Substitutions in a minibinder against the CHASE domain of rice histidine kinase 3

Let's begin with the surface the binder covers. It offers the edge of a beta strand, a largely hydrophobic helix face beside it, and loops with exposed backbone, with a cluster of charged residues at one end. This surface belongs to our target, the CHASE domain of probable histidine kinase 3 from Oryza sativa subsp. japonica.

The target sequence is: TPSAIDQMTFARYAERTAFERPLTSGVAYAVRVTHGEREQFERQQGWAIKKMYSSSNKKQSSPGPGPGDAAVAEIREPAEEYAPVIFAQDAYKHVISFDMLSGNEDRDNILRARKSGKGVLTAPFKLLNNRLGVILTYTVYKYELPAYARPHERIQAAIGYLGGIFDIQALVEKLLKQLASQESIMVNVYDTTNESPISMYG

Our starting minibinder, 75 residues long, is: GKKTVTVNVLYNRKKNKIELIVTDEKGRLSIRIVFADPDDAKEELELDLAQATENSEIVVLPVGDLYLVLRIERN

Backbone model:
């Protein structure tokens, strides 16, 4: 059906980022689920859609879910729509079931990208190896849209979100190795959106 | 001590931009990596080219519809 992404279609989208393999560490896909579709979707998947951040930890400046968090994650409260991750390559499989729209700031960025058709960088999240990743996310539309498509037309056509994942330490390690340098790496992350930087990690 | 590299990751959600600033403890190596929309990346490249010396290496790579602008300085 036009609302489902099968393995062949996912592989074709993943090939779109193949020339960037030295820079990316993997891909993931989140499907668009409306509230009306949620119950059936969860039955089909066999799991509940989960929040990236707990209600007791409301910090948007924290990294997203880490390894093992799905077992203790809070169930996503009702919303108009969700974007649970349904496919992820090995290093990122722990993010399956988490709703990409459950963080307010990430949601706003992703929904703006949906309206425009452009890629969006989202906040860093934890990888399986306890390192830090960044995602470049693109909206997947059920049909090709002209460049002049209105935001409403893009919203109507959106079926999911394909993300390319960058391991920050791996990127830097690879570069340092090419420069014949072997060094310990310490990573700090700051949100610099506003006037005063906010530490997110480190 | 032994060589340690600090990576400061600057995430700006409004500009859809990530900047990695990589420095060693002694300031002999400086690496700057910017992921940004085309217009911002072009601006970064123009600034990097204006400041480039024989000790500079500048690389531009497309990453989806964004660009990565890499500047390496060795002293």
């Amino acid at each position: 059906t036009p609302s489902a992404i099968d393995q062949m279609t996912f592989a074709r989208y993943a090939e779109r980022t193949a020339f960037e393999r030295p820079l990316t560490s993997g891909v993931a896909y989140a499907v668009r689920v409306t509230h009306g579709e949620r119950e059936q979707f969860e039955r089909q998947q066999g799991w509940a859609i989960k929040k990236m951040y707990s209600s007791s930890n409301k910090k948007q400046s924290s990294p997203g879910p880490g390894p093992g968090d799905a077992a203790v994650a809070e169930i996503r409260e009702p919303a108009e729509e969700y974007a649970p991750v349904i496919f992820a390559q090995d290093a990122y499989k722990h993010v399956i079931s988490f709703d990409m729209l459950s963080g307010n700031e990430d949601r706003d960025n992703i929904l703006r990208a949906r309206k425009s058709g452009k890629g969006v960088l989202t906040a860093p999240f934890k990888l399986l190896n306890n390192r830090l990743g960044v995602i470049l996310t693109y909206t997947v539309y059920k049909y090709e849209l002209p460049a002049y498509a209105r935001p409403h037309e893009r919203i109507q056509a959106a079926i999911g979100y394909l993300g390319g994942i960058f391991d920050i330490q791996a990127l830097v390690e690879k570069l340092l190795k090419q420069l014949a340098s072997q060094e310990s790496i310490m990573v700090n992350v700051y949100d610099t959106t506003n006037e005063s930087p906010i530490s997110m990690y480190g | 001590g032994k060589k340690t590299v600090t990576v400061n990751v600057l995430y700006n959600r409004k500009k859809n931009k990530i900047e990695l600033i990589v420095t060693d403890e002694k300031g002999r190596l400086s690496i700057r990596i910017v992921f940004a929309d085309p217009d911002d990346a072009k601006e970064e490249l123009e600034l990097d080219l204006a400041q480039a010396t024989e000790n500079s290496e500048i690389v531009v790579l497309p990453v989806g519809d964004l660009y990565l602008v890499l500047r390496i300085e060795r002293n």

The binder's first strand pairs with the target's edge from Ser184 to Thr192, while its other strands cover target residues such as Leu121, Val172, Leu175 and Leu179. Every structure and outcome here is computed, a prediction of interface quality that no experiment has checked. Each trial modifies the best design so far, which we call the reference.

The first trial is N16M, and the model finds it far less likely to bind. The binder's Asn16 hydrogen-bonds to the target backbone at Gly119 and Leu121 and rests against Val120. With methionine, no reliable placement of the binder emerges. A plausible reason is that a nonpolar side chain cannot replace those hydrogen bonds. We keep the starting design.

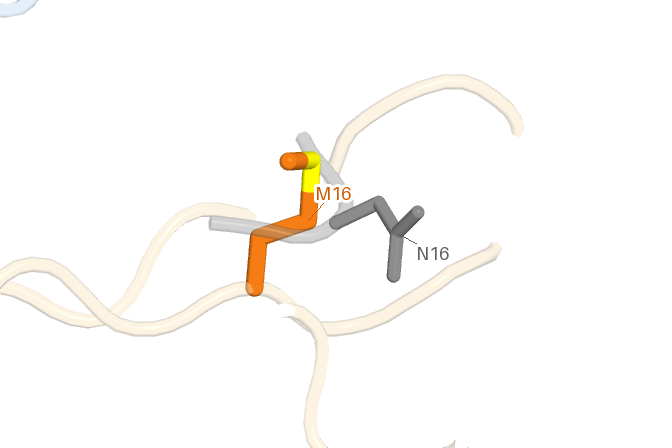
N16M, with the old binder overlaid on the new pose, the old side chain gray and the new one orange; target residues, otherwise blue, are too distant to appear. Only one of the repeated predictions is pictured each time, with dashes for its possible hydrogen bonds; a bond that most other predictions lack is treated as absent in the text.

Next comes P62R, which reduces predicted binding. Neither proline nor arginine makes a lasting contact with the target from this spot in the binder's fourth strand, and the scattered shifts elsewhere offer no clear explanation. Proline stays.

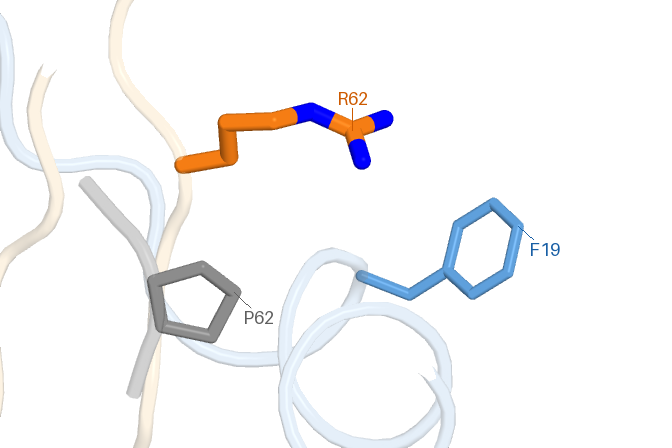
P62R, shown with the target's Phe19.

Trial three combines K3H+Y11L+D65I, and predicted binding is essentially unchanged. The binder's His3 hydrogen-bonds to the target's Glu183 but loses the backbone pairing with Ser184. Binder Leu11 keeps its strand pairing, trading tyrosine's contacts along the target's Leu121 to Pro124 loop for packing against Ile168 and Asp191. Binder Ile65 touches the target's Gly119 and Tyr138 without aspartate's hydrogen bonds. Gains and losses may cancel, and we carry none of these forward.

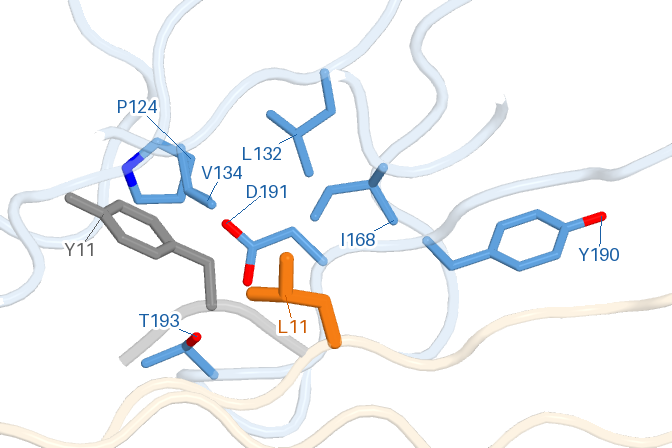
Y11L, with the old binder overlaid on the new pose, among target residues including Pro124, Ile168 and Asp191.

With R13N, predicted binding is weaker. Arg13, in the loop after the binder's first strand, forms salt bridges with the target's Glu105 and Asp191. Asparagine hydrogen-bonds to the target's Glu105 and Thr193, but has no charge to pair. This suggests that the acidic patch prefers a positive partner, and the reference stands.

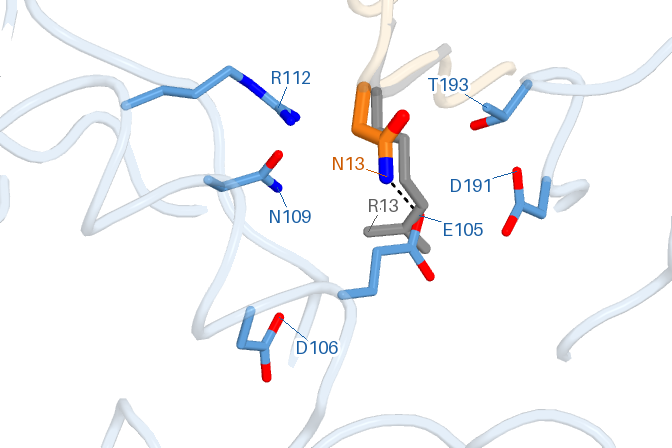
R13N, with target residues including Glu105, Asp191 and Thr193.

Trial five, I18V, leaves predicted binding about where it was. Ile18, in the binder's second strand, lies against the target's Leu121 and Val134. Valine, a carbon smaller, reaches only Leu121. The trimming seems tolerated but brings no advantage, so we retain isoleucine.

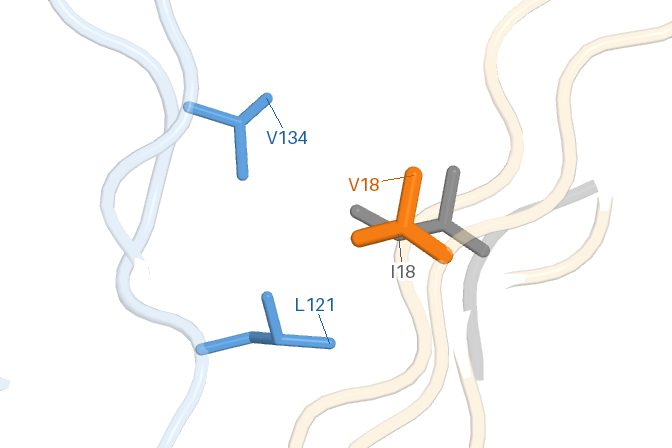
I18V beside the target's Leu121 and Val134.

Now take N8D, which makes no appreciable difference to predicted binding. At this position in the binder's first strand, aspartate hydrogen-bonds to the target's Asn188 and leans on Tyr190, just as the similarly shaped asparagine does. The reference stays as it is.

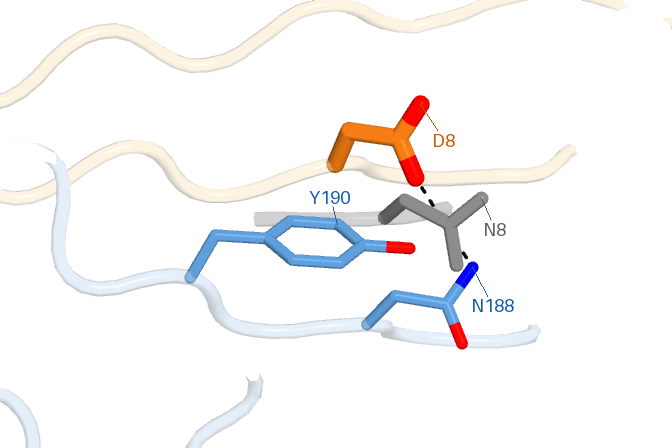
N8D beside the target's Asn188 and Tyr190.

Trial seven is R13K+N16D+F35L, a large predicted loss. The binder's Lys13 forms salt bridges with the target's Glu105 and Asp106, letting go of Asp191. Binder Asp16 bonds to the target backbone at Val120 and Leu121, where asparagine used Gly119 and Leu121. Binder position 35 moves from the target's Leu171 to Leu136 and Phe166. A negative charge near backbone carbonyls could be costly, but this trial cannot separate the substitutions. We set the combination aside.

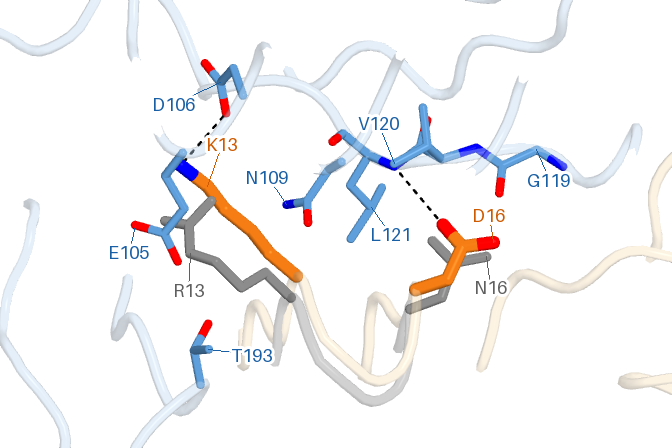
R13K and N16D, with target residues including Glu105, Asp106, Gly119, Val120 and Leu121.

The pair R13Q+V22K is far less likely to bind, by the model. It has no dependable pose, so we can reason only from the old contacts. Glutamine removes the charge behind the salt bridges of the binder's Arg13, while lysine puts a charge where binder Val22 meets the target's hydrophobic Val172. Either could contribute, and neither is kept.

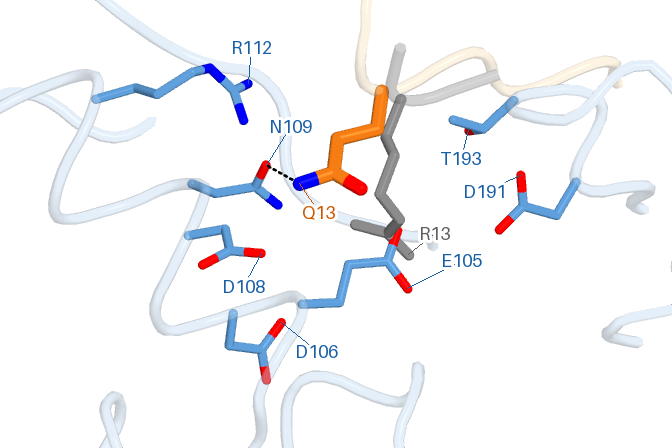
R13Q, with target residues including Glu105, Asn109 and Asp191.

Trial nine tries R13K alone, and predicted binding is slightly improved. Lysine exchanges arginine's salt bridges to the target's Glu105 and Asp191 for one to Asp108, and preserves the backbone hydrogen bond to Thr193. It also lies against the target's Arg112, whose like charge may limit the benefit. This becomes the reference. Looking back, the loss in trial seven probably involves N16D, F35L or the way the substitutions combine.

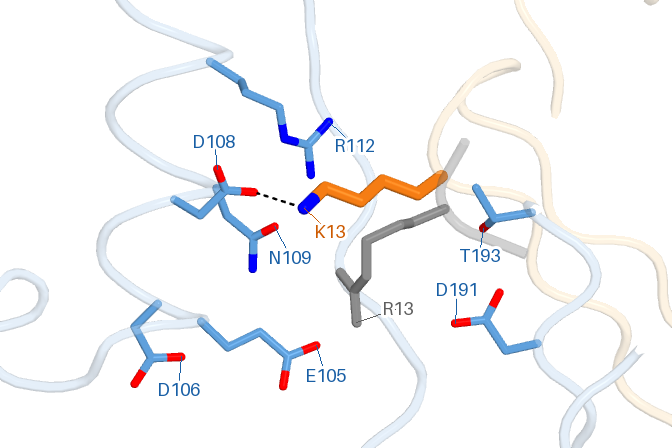
R13K, with target residues including Asp108, Arg112 and Thr193.

On that background, V59R is predicted to stabilize the complex. Val59, in the binder's fourth strand, contacts the target's Thr17, whereas arginine only grazes Gln178 on the target helix. So faint a contact does not really explain the gain. The reference now carries R13K+V59R.

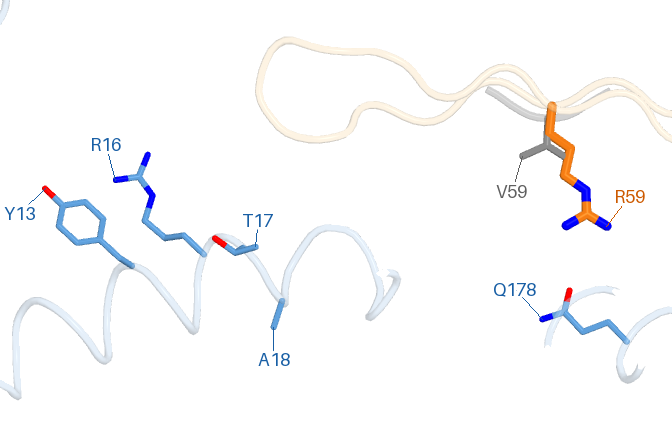
V59R, with target residues including Thr17 and Gln178.

Trial eleven, Y11V+I18N, sharply reduces predicted binding. The binder's Tyr11 spreads over the target's Thr122, Ala123 and Pro124; valine keeps the strand pairing but covers only Pro124. Binder Asn18 leaves the target's Val134 and hydrogen-bonds to the backbone of Gly119 and Leu121. Those bonds may be poor compensation for lost hydrophobic packing, though we cannot apportion the effect. Both substitutions are dropped.

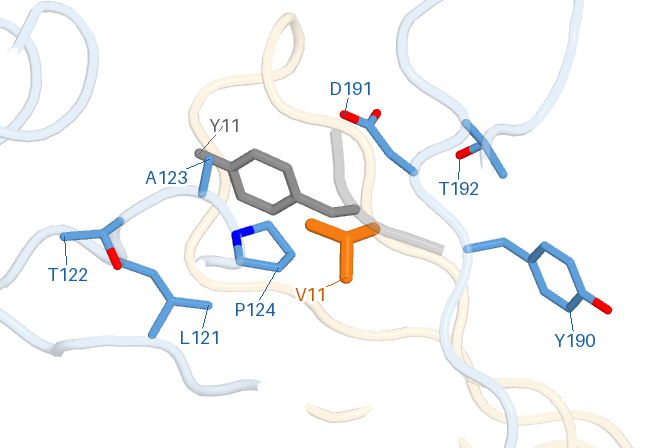
Y11V, with target residues including Thr122, Ala123 and Pro124.

K13D reverses a charge, and predicted binding is weaker. Aspartate forms a salt bridge with the target's Arg112, but sits close to the negative Asp108, lysine's former partner. The binder's Asp65 also loses contacts with the target's Tyr138. Taken with R13N, this suggests that a long, positive side chain best suits this mostly acidic patch. Lysine stays.

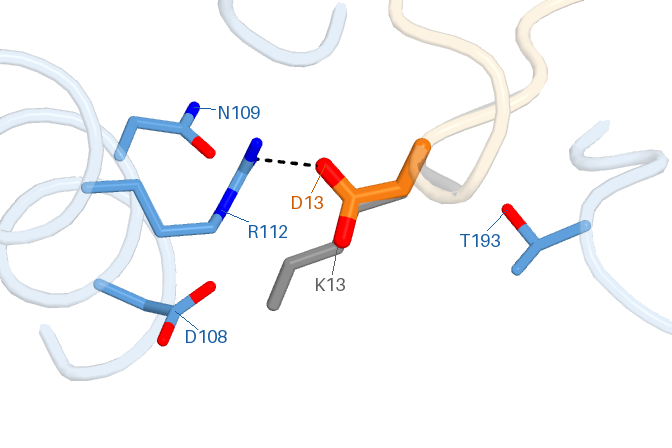
K13D among the target's Asp108, Asn109, Arg112 and Thr193.

Trial thirteen brings V7M+I18L+K-for-leucine at position 66, that is, V7M+I18L+L66K, and predicted binding is stronger. The binder's Met7 keeps valine's strand pairing and contacts with the target's Val172 and Val187, and also reaches Gln169 and Ile185. Binder Leu18 still meets the target's Val134, exchanging Leu121 for Pro124 and Ile168. Binder Lys66 preserves packing against the target's Leu121 and Leu136 while adding a hydrogen bond to the Gly119 backbone, as befits a hydrocarbon stem with a polar tip. Fuller packing and the added bond may both help, and we carry the set forward together.

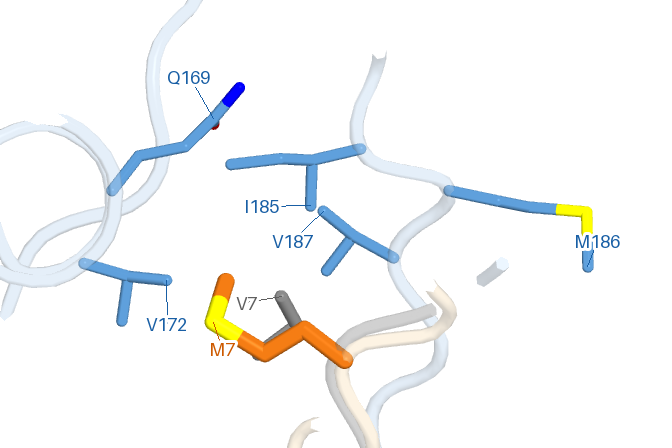
V7M, with target residues including Gln169, Val172, Ile185 and Val187.

Then L61F+L70I gives a slight predicted gain. The binder's Leu61 brushes the target's Glu20 and Leu23, and phenylalanine has no consistent partner there. In the binder's fifth strand, Ile70 settles against the target's Leu175, which leucine only skims. That closer fit may matter, although neither substitution is tested alone. Both join the reference.

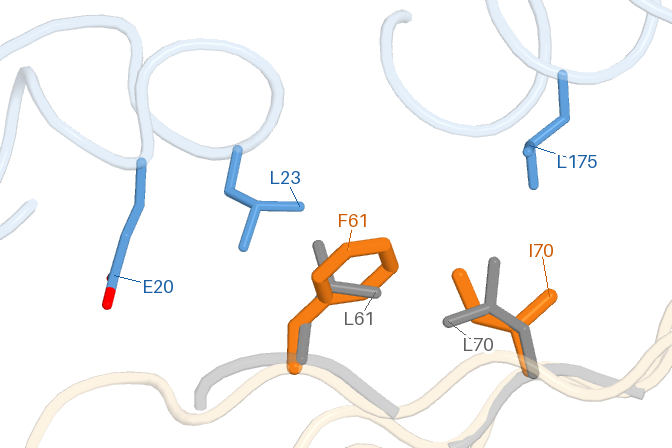
L61F and L70I, with the target's Glu20, Leu23 and Leu175.

Trial fifteen, T6I+L10K+V63F, is predicted to destabilize the complex. The binder's Ile6 meets the target's Tyr190 and Ser199, where threonine only grazed Met186 and Asn188. Binder Phe63 keeps the target's Phe166 and adds Pro22 and Leu136. Binder Lys10, however, gives up leucine's packing against the target's Tyr190 and Thr192 and scarcely reaches Thr193. That loss, or crowding by the bulkier residues, could be responsible. The reference is retained.

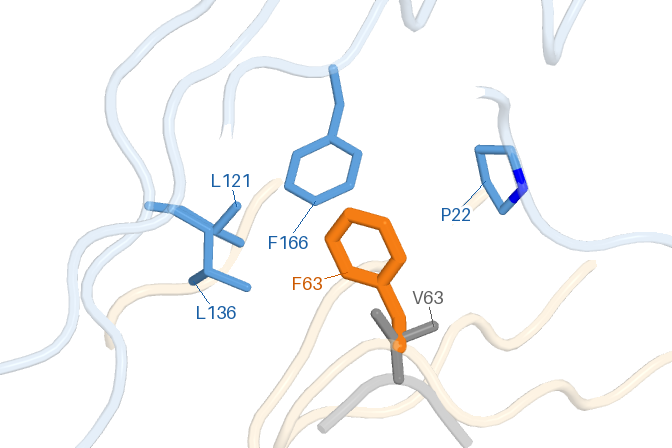
V63F, with the old binder overlaid on the new pose, near the target's Pro22, Leu121, Leu136 and Phe166.

The best design overall therefore carries V7M+R13K+I18L+V59R+L61F+L66K+L70I. Its interface is modelled with confidence, and its predicted binding is far stronger than that of the starting design.

Its sequence is: GKKTVTMNVLYNKKKNKLELIVTDEKGRLSIRIVFADPDDAKEELELDLAQATENSEIRVFPVGDKYLVIRIERN

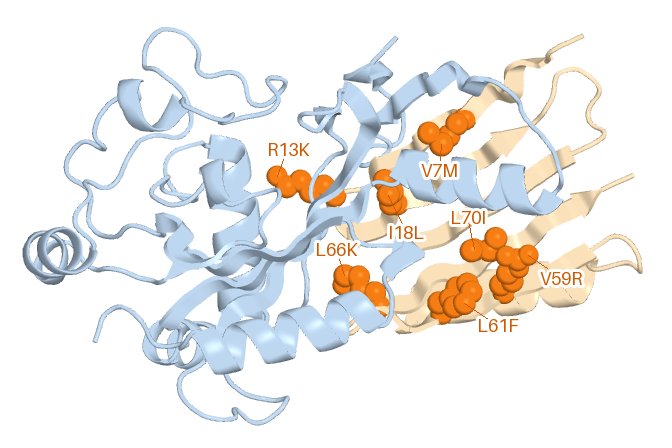
The whole final complex, with the target pale blue, the binder pale orange and the side chains that differ from the start as orange spheres.

So what does this target want from a binder? The predictions favor a strand that pairs with the target's edge through binder positions 3, 5, 7, 9 and 11, supported by hydrophobic side chains such as the binder's Met7, Val9, Leu10, Tyr11 and Leu18. Against the target helix, the favored design places its nonpolar Val22, Ile31, Ile33, Ile70 and Ile72.

Around that core, the predictions favor a positive residue at binder position 13, with lysine narrowly ahead, and arginine at 59, which in the final model hydrogen-bonds to the target's Gln178. The binder's Asn16 and Lys66 supply hydrogen bonds to the target backbone around Gly119.

In the binder, the predictions argue against methionine at 16, asparagine or aspartate at 13, and arginine in place of Pro62. More tentatively, because the evidence comes from combined substitutions, they also discourage aspartate at 16, valine at 11, and polar or charged residues at the packing positions 10, 18 and 22.